Design review of a minibinder against phosphatase NudJ

The binder covered a surface of the Pseudomonadota phosphatase NudJ made of one helix and its neighboring loops and strands, where hydrophobic side chains lay among charged ones. Every structure and binding outcome described here was predicted by computation, not measured.

Target sequence: MIWTPHVTVAAVAEENGRFLLVEEVVDGRRCFNQPAGHWDPGETLLEAVTRETLEETGHFFRPEYLTGIYHWEYPAKNLTYLRFAFGGHLGTRDTSRALDAGIIGPVWLTPEEMAAREGEMRSVMVQRCMADYRAGQRYPLELLHMV

Starting binder sequence: MRYDNVDFDNAESFLLFLLSIFLKMERRRGGSKGFDPERARQFVEKHYKDYFASNPEEFLEIFRRAF

Here is the predicted structure of the unmutated complex.
């Protein structure tokens, strides 16, 4: 049996000093995350992040660069995550589609609001991805290849 | 799967990216219904307009070639 990490994608999107997050219910607890989810079979990482953002917020997300790639160990559940976080911009919000189960909806928070509500973030990766984005950390999408 | 050929500044490349997203979302939500061209067109029109100059004739030609 081959061990595999949870490979996920996340969208870091800012408008007018506020960051797009998703309010969701996980195990009965409300929390915030970037629009994010697993990399699924048959899709590229770019397709995955655009799809997850549409499904969780109704926004089309155009990934333009990687903010970073984050290895996170969740010891309480013995889970390993490898998150590909993308920066980019949003298109029009499409409210004609129902959001995924467990998704309350999009929220827009300032970095100050996110800091004040740190205990409501789904993981340490949420703050880290936002902070690295604000610091100007960008890697070109050309780093990603299909061979 | 074509990963590094996505060019968001090329209209055909962007259209194919949008169609790929649409199909994946339809499979995750839908039952045994087949591809619905009108739903695909509406999806692409909404998101294509956001990233390119509005030229319905150019868009429709590219879309017709894809289907």
């Amino acid at each position: 049996m081959i061990w595999t990490p949870h490979v996920t994608v996340a969208a870091v999107a800012e408008e007018n000093g506020r960051f797009l997050l998703v309010e969701e219910v996980v195990d009965g607890r409300r929390c915030f995350n970037q629009p994010a989810g697993h990399w699924d079979p048959g899709e590229t990482l770019l397709e995955a992040v655009t799809r997850e953002t549409l499904e969780e917020t109704g926004h089309f997300f155009r990934p333009e660069y990687l903010t970073g790639i984050y290895h996170w160990e969740y010891p309480a559940k013995n889970l390993t995550y490898l998150r590909f976080a993308f920066g980019g911009h949003l298109g029009t919000r499409d409210t004609s589609r129902a959001l995924d189960a467990g998704i309350i909806g999009p929220v827009w928070l300032t970095p100050e609001e996110m800091a004040a509500r740190e205990g409501e973030m789904r993981s340490v990766m949420v703050q880290r991805c936002m902070a690295d984005y604000r610091a100007g950390q960008r890697y070109p999408l050309e780093l990603l290849h299909m061979v | 799967m074509r990963y590094d050929n996505v060019d968001f500044d090329n209209a055909e490349s962007f259209l194919l990216f949008l169609l790929s997203i649409f199909l994946k979302m339809e499979r995750r939500r839908g039952g045994s219904k087949g591809f619905d061209p009108e739903r695909a067109r509406q999806f692409v029109e909404k998101h294509y307009k956001d990233y390119f100059a509005s030229n319905p004739e150019e868009f429709l030609e590219i879309f017709r070639r894809a289907f």

The 67-residue binder laid its first helix along the target helix spanning L45 to E55, while its second helix reached target F60 and D94. Its N-terminal loop touched target T44, R62 and L144 to M146. Each variant carried swaps in the binder and was compared with the working design, the best one up to that point.

1. K24L+F43Y changed a first-helix lysine, salt-bridged to target E47 and hydrogen-bonded to the target G42 backbone, and a second-helix phenylalanine resting on target L54. Introduced into this binder, the pair was a predicted setback for binding. No reliable bound structure emerged. Lost polar bonds or a hydroxyl beside a hydrophobic patch could have been responsible.

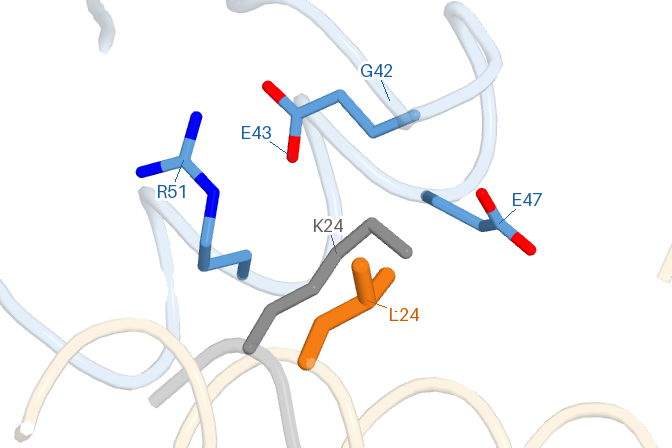
K24L near target G42, E43 and E47, with the old side chain gray, the new one orange and target residues blue. The close-ups each come from a single predicted structure, whose polar contacts are dashed; the text follows the consensus of the predictions, so the two can differ.

2. H47I+K49A replaced a second-helix histidine lying against target F60 and a lysine with no steady partner. Where these swaps were made, predicted affinity was roughly preserved, and the starting design was kept. Binder I47 still met target F60 and binder A49 stayed free, suggesting that this contact did not require histidine.

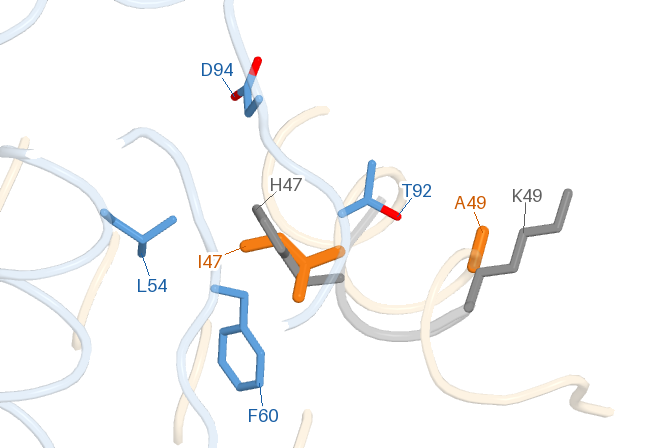
H47I+K49A with target L54, F60, T92 and D94.

3. F8A+Y51R removed a loop ring that leaned on target R62 and a second-helix tyrosine without a lasting contact. Given these swaps, binding was expected to be diminished. The binder could not be placed with confidence. Losing the ring or adding positive charge near target R62 might have hurt.

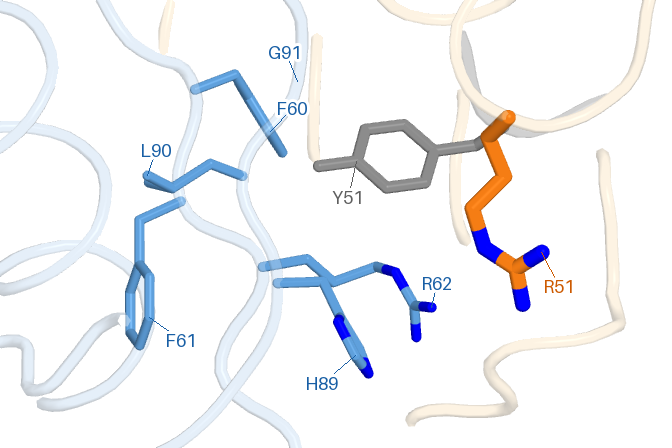
Y51R with target F60, R62, L90 and G91.

4. I21V+Y51F shortened a first-helix residue touching target E47, T50 and R51, and took the hydroxyl off the unengaged tyrosine. The pair strengthened the predicted interaction and entered the working design. Binder V21 kept the same partners, while binder F51 now settled against target F60, R62, L90 and G91. The ring probably entered this patch more easily without a hydroxyl to bury, although neither swap was tested alone.

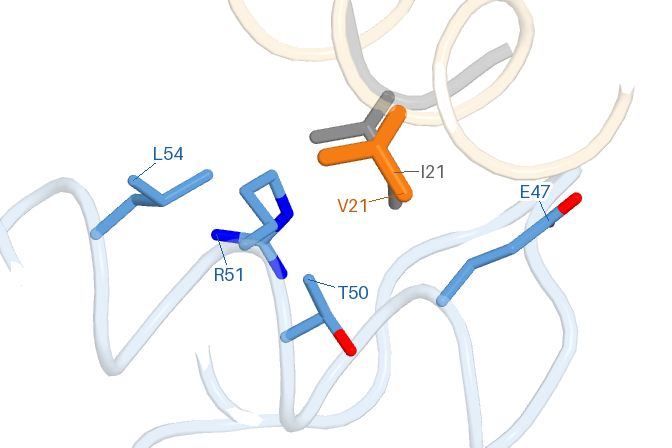
I21V with target E47, T50, R51 and L54.

5. D9L+F17L altered a loop aspartate that grazed target R62 and a first-helix ring seated on target L46, E47, T50 and F60. Together they were a large setback for predicted binding. With no trustworthy pose, the cause stayed open: perhaps the loss of an acid near target R62, alone or combined with the smaller side chain at binder position 17.

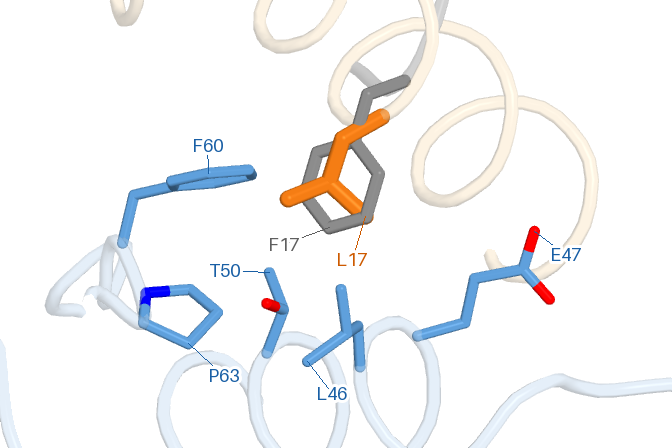
F17L with target L46, E47, T50 and F60.

6. L18F+F43V enlarged a first-helix residue on target F60 and shrank the one on target L54. Where both were made, computed affinity fell sharply. Binder F18 still reached target F60, but binder V43 left target L54 and only brushed target D94. Binder K46 also lost its hydrogen bond to target T92. Uncovering the target leucine was a plausible cost, as was crowding by the new ring.

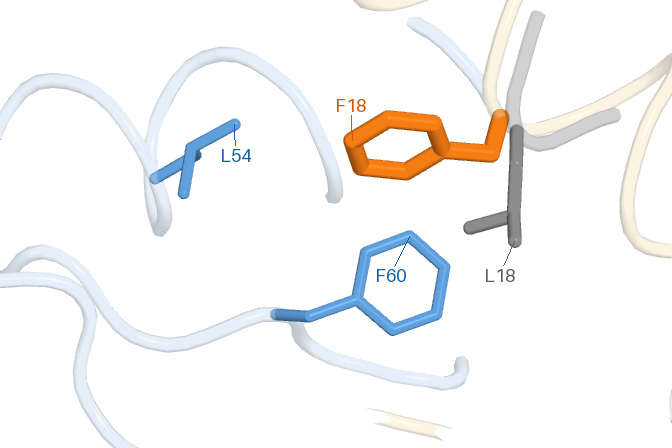
L18F with target L54 and F60.

7. E26K+D50W replaced two acids: one on the first helix, salt-bridged to target R97, and one on the second, lying against target G91 and hydrogen-bonded to target T92. Given this pair, the model expected greatly diminished binding. It found no convincing complex. Lysine would face a like charge and tryptophan could not reproduce the aspartate's bonds, so either might have done the damage.

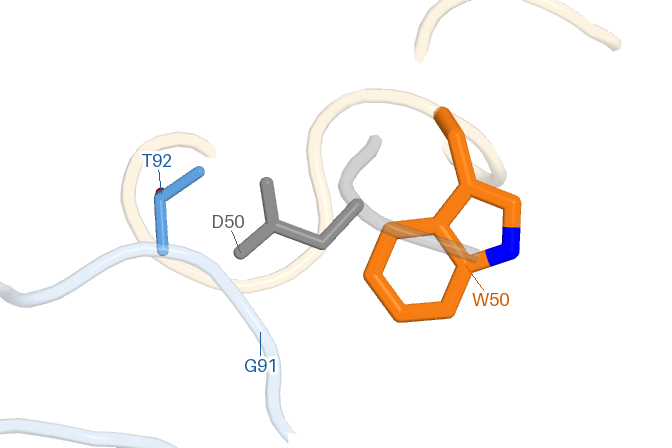
D50W, laid onto the earlier design's pose, with target G91 and T92.

8. H47M+F51L changed the histidine on target F60 and the ring spanning target F60, R62, L90 and G91. The thing to know about this variant was that it greatly weakened the modelled interaction. Binder M47 held target F60 and added target D94, whereas binder L51 retained only target F60. The leucine's shorter reach seemed the likelier cause.

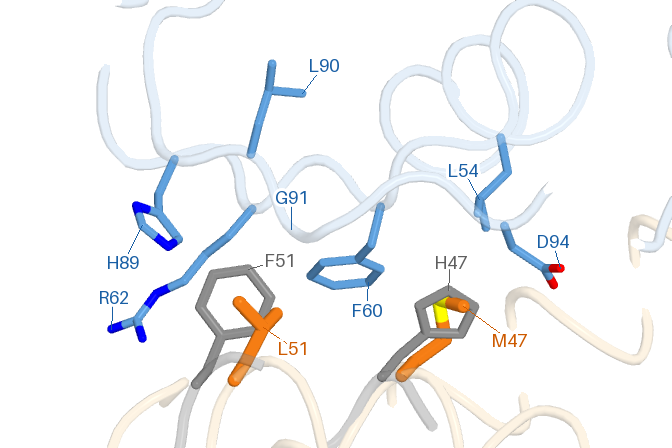
H47M+F51L with target F60, R62, L90, G91 and D94.

9. L18F+R28Q altered the leucine on target F60 and a first-helix arginine that bridged target D40 and E55 while lying against target R51. In this binder, the swaps set predicted binding back. Binder F18 stayed on target F60, and binder Q28 hydrogen-bonded to target D40 and R51. The arginine's salt bridges vanished, as did the one from binder E26 to target R97, and the neutral bonds may not have compensated.

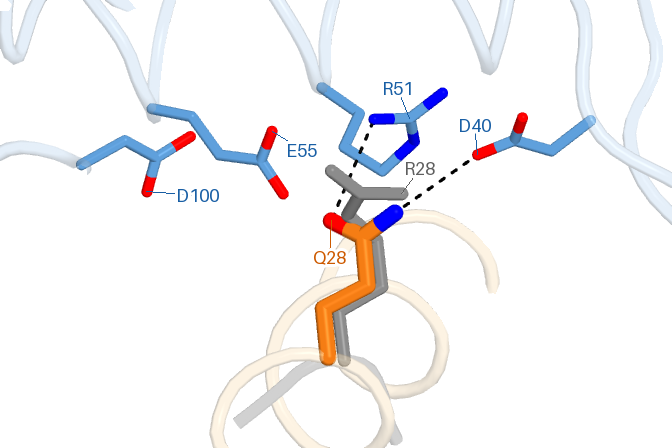
R28Q with target D40, R51 and E55.

10. D4K+L18P reversed a loop charge that skimmed target M146 and put proline in place of the leucine on target F60. Where these were made, predicted affinity dropped steeply. No dependable pose remained. Proline lacks the backbone hydrogen that a helix needs, so distortion of the first helix was the leading suspect.

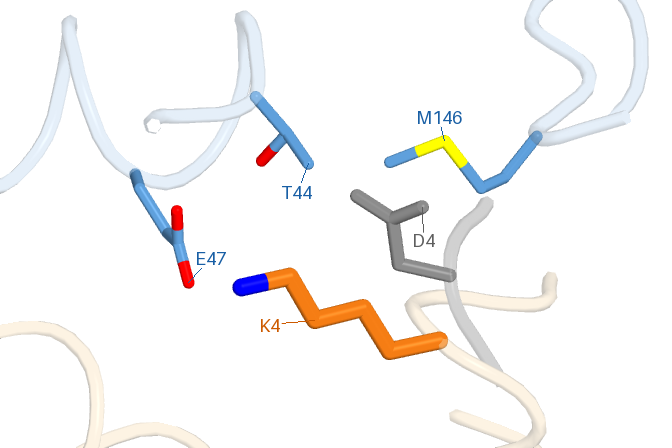
D4K with target T44, E47 and M146.

11. R28K+H47N exchanged the arginine paired with target D40 and E55 and the histidine on target F60. Given both, poorer binding was expected. Binder N47 kept its contact, but binder K28 formed a salt bridge only with target E55. Arginine's broad charged tip may have been better at spanning two acids, though the polar asparagine could also have contributed.

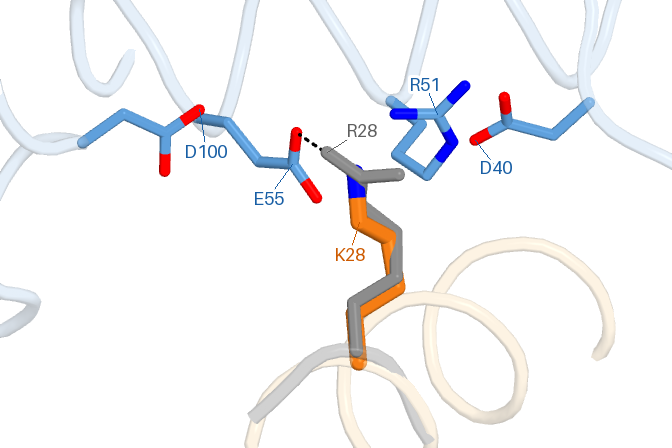
R28K with target D40, R51 and E55.

12. F17L+L18A trimmed neighbors that both touched target F60, the first also covering target L46, E47 and T50. The pair left the predicted interaction about where it was and was not adopted. Binder L17 retained target E47 and F60, binder A18 still met target F60, and binder F43 joined them on that ring. This shared coverage may have offset the lost bulk.

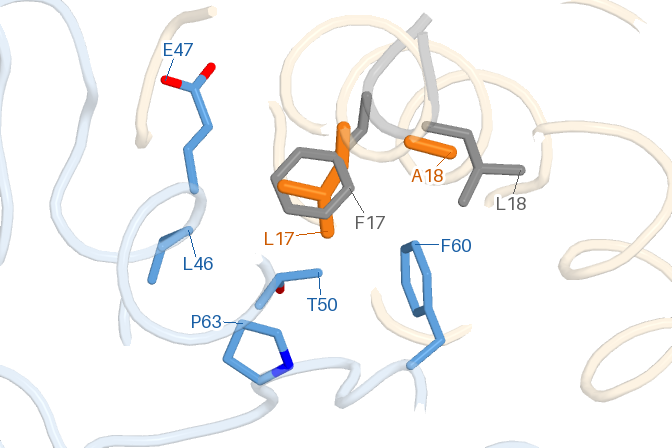
F17L+L18A with target L46, E47, T50 and F60.

13. F17L+K46H trimmed the same ring and replaced a second-helix lysine that hydrogen-bonded to target T92 and touched target D94. Introduced together, they were close to neutral for predicted binding and were not carried forward. Binder L17 touched target E47, F60 and P63, while binder H46 kept only target D94. Leucine had now been tolerated twice, which pointed to D9L, or its pairing with F17L, in variant 5.

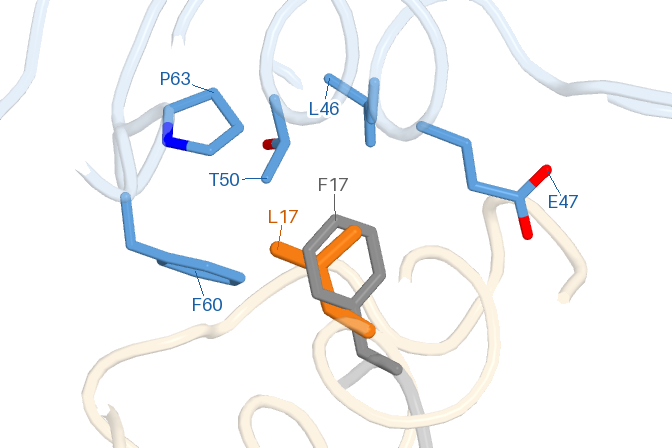
F17L with target E47, F60 and P63.

14. L18A+K24Q shrank the leucine on target F60 and neutralized the lysine that touched target E43 and paired with target E47. Where these were made, predicted affinity climbed, and both joined the working design. Binder A18 kept its contact. Binder Q24 hydrogen-bonded to the target P41 backbone and lay against target E43 and R51. A neutral amide may have suited these mixed charges, but its effect was not separated from the alanine's.

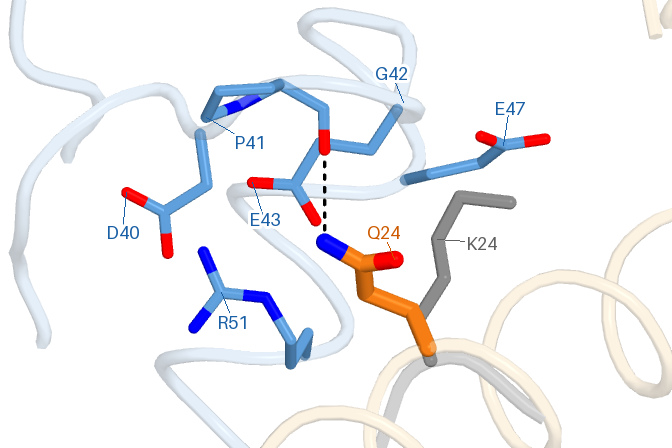
K24Q with target P41, E43, E47 and R51.

15. F8E+A18G replaced the loop ring on target R62 and P63 and removed the methyl group on target F60. Given these swaps, the model expected reduced binding. Binder E8 found no steady partner, binder G18 hardly reached target F60, and binder D9 lost a salt bridge to target R62. Lost packing and glycine's poor fit in helices were both likely costs.

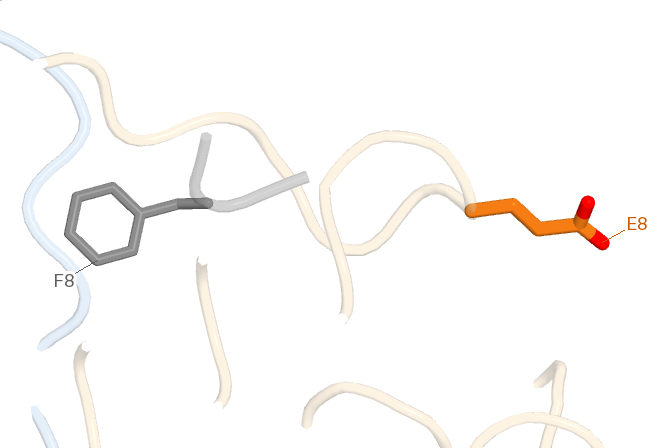
F8E, with the old binder laid onto the new pose and no target residue close enough to draw.

16. M1Q+F43W changed the terminal methionine, then on target E47, and the ring covering target L54 and F60. This variant weakened the computed interaction. Binder Q1 only glanced off target E47 and M146, while binder W43 kept both partners. Binder K46 traded its hydrogen bond to target T92 for a salt bridge to target D94. These shifts did not clearly explain the decline.

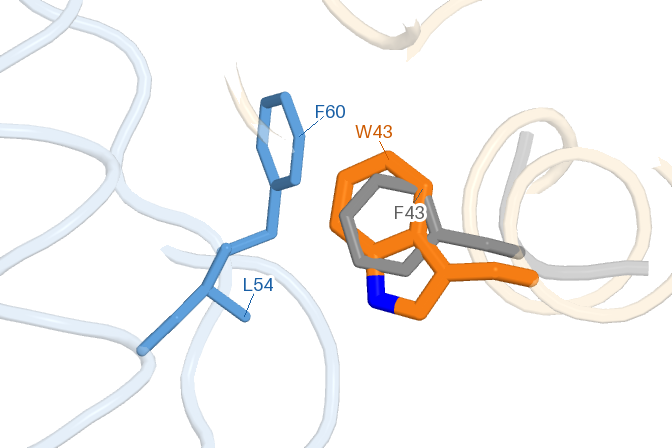
F43W with target L54 and F60.

17. H47V+L60E replaced the histidine on target F60 and a third-helix leucine with no steady target contact. Introduced into this binder, the pair was a predicted improvement, and the variant became the working design. Binder V47 stayed on target F60, binder E60 remained unengaged, and binder F14 gained target R62. Binder Q24 lost its bond to target P41. The contacts offered no clear reason for the gain.

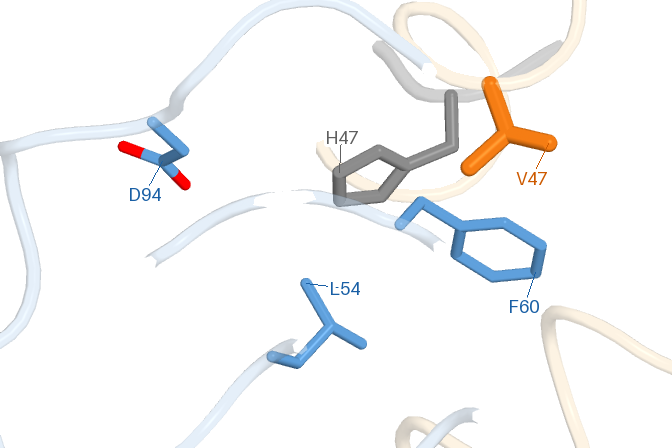
H47V with target L54, F60 and D94.

18. L23K+M25L changed two first-helix residues, a leucine without a target partner and a methionine lying across target R51, L54 and R97. Where these were made, predicted affinity held about level, and the working design stood. Binder K23 stayed free, while binder L25 kept the methionine's partners and added target E55, apparently filling the same role.

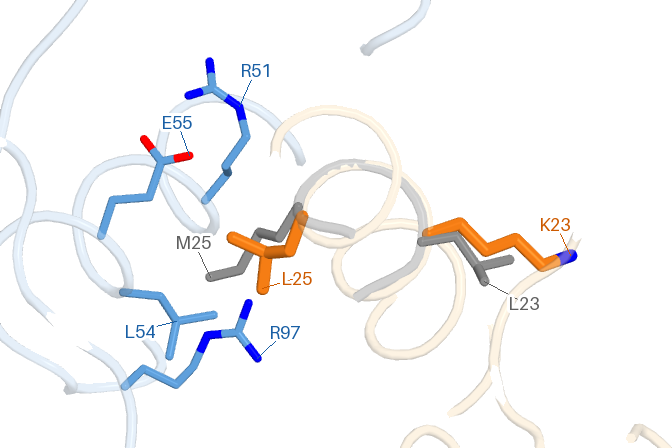
L23K+M25L with target R51, L54, E55 and R97.

The best design was variant 17, which carried L18A+I21V+K24Q+H47V+Y51F+L60E. It was predicted to bind far better than the starting design, with a confidently modelled interface.

Final binder sequence: MRYDNVDFDNAESFLLFALSVFLQMERRRGGSKGFDPERARQFVEKVYKDFFASNPEEFEEIFRRAF

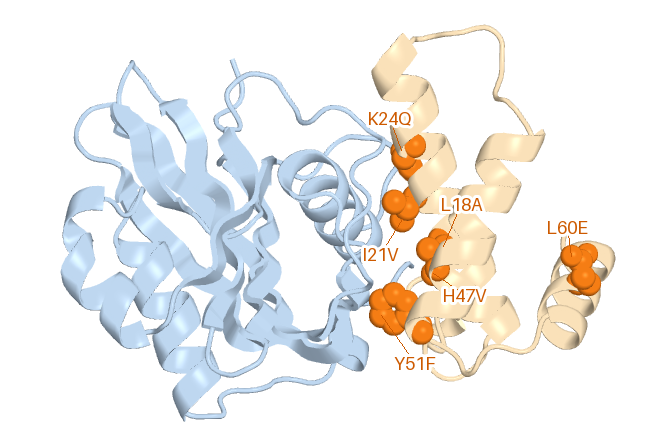
The final complex, with the target pale blue, the binder pale orange and side chains that differ from the start as orange spheres.

Because every swap came in a pair, preferences at single positions remained inferences. The predictions favored a hydrophobic cluster around target F60, built from binder F14, F17, A18, F43, V47 and F51. Phenylalanine suited binder position 51, where it also reached target R62, L90 and G91, and position 43, where it covered target L54. Smaller residues sufficed elsewhere on the binder: alanine at 18 and valine at 21 and 47, with leucine tolerated at 17 and 25. In the binder's loop, the rings of Y3 and F8 extended the interface, though Y3 was never varied.

Around that cluster, the predictions favored glutamine at binder position 24, arginine at 28 for the acids around target D40, glutamate at 26 for target R97, and aspartate at 50 for target T92. They disfavored variants that gave up those charged residues or binder D9, removed the ring at binder position 8, resized the rings at 43 or 51, or put phenylalanine, glycine or proline at 18.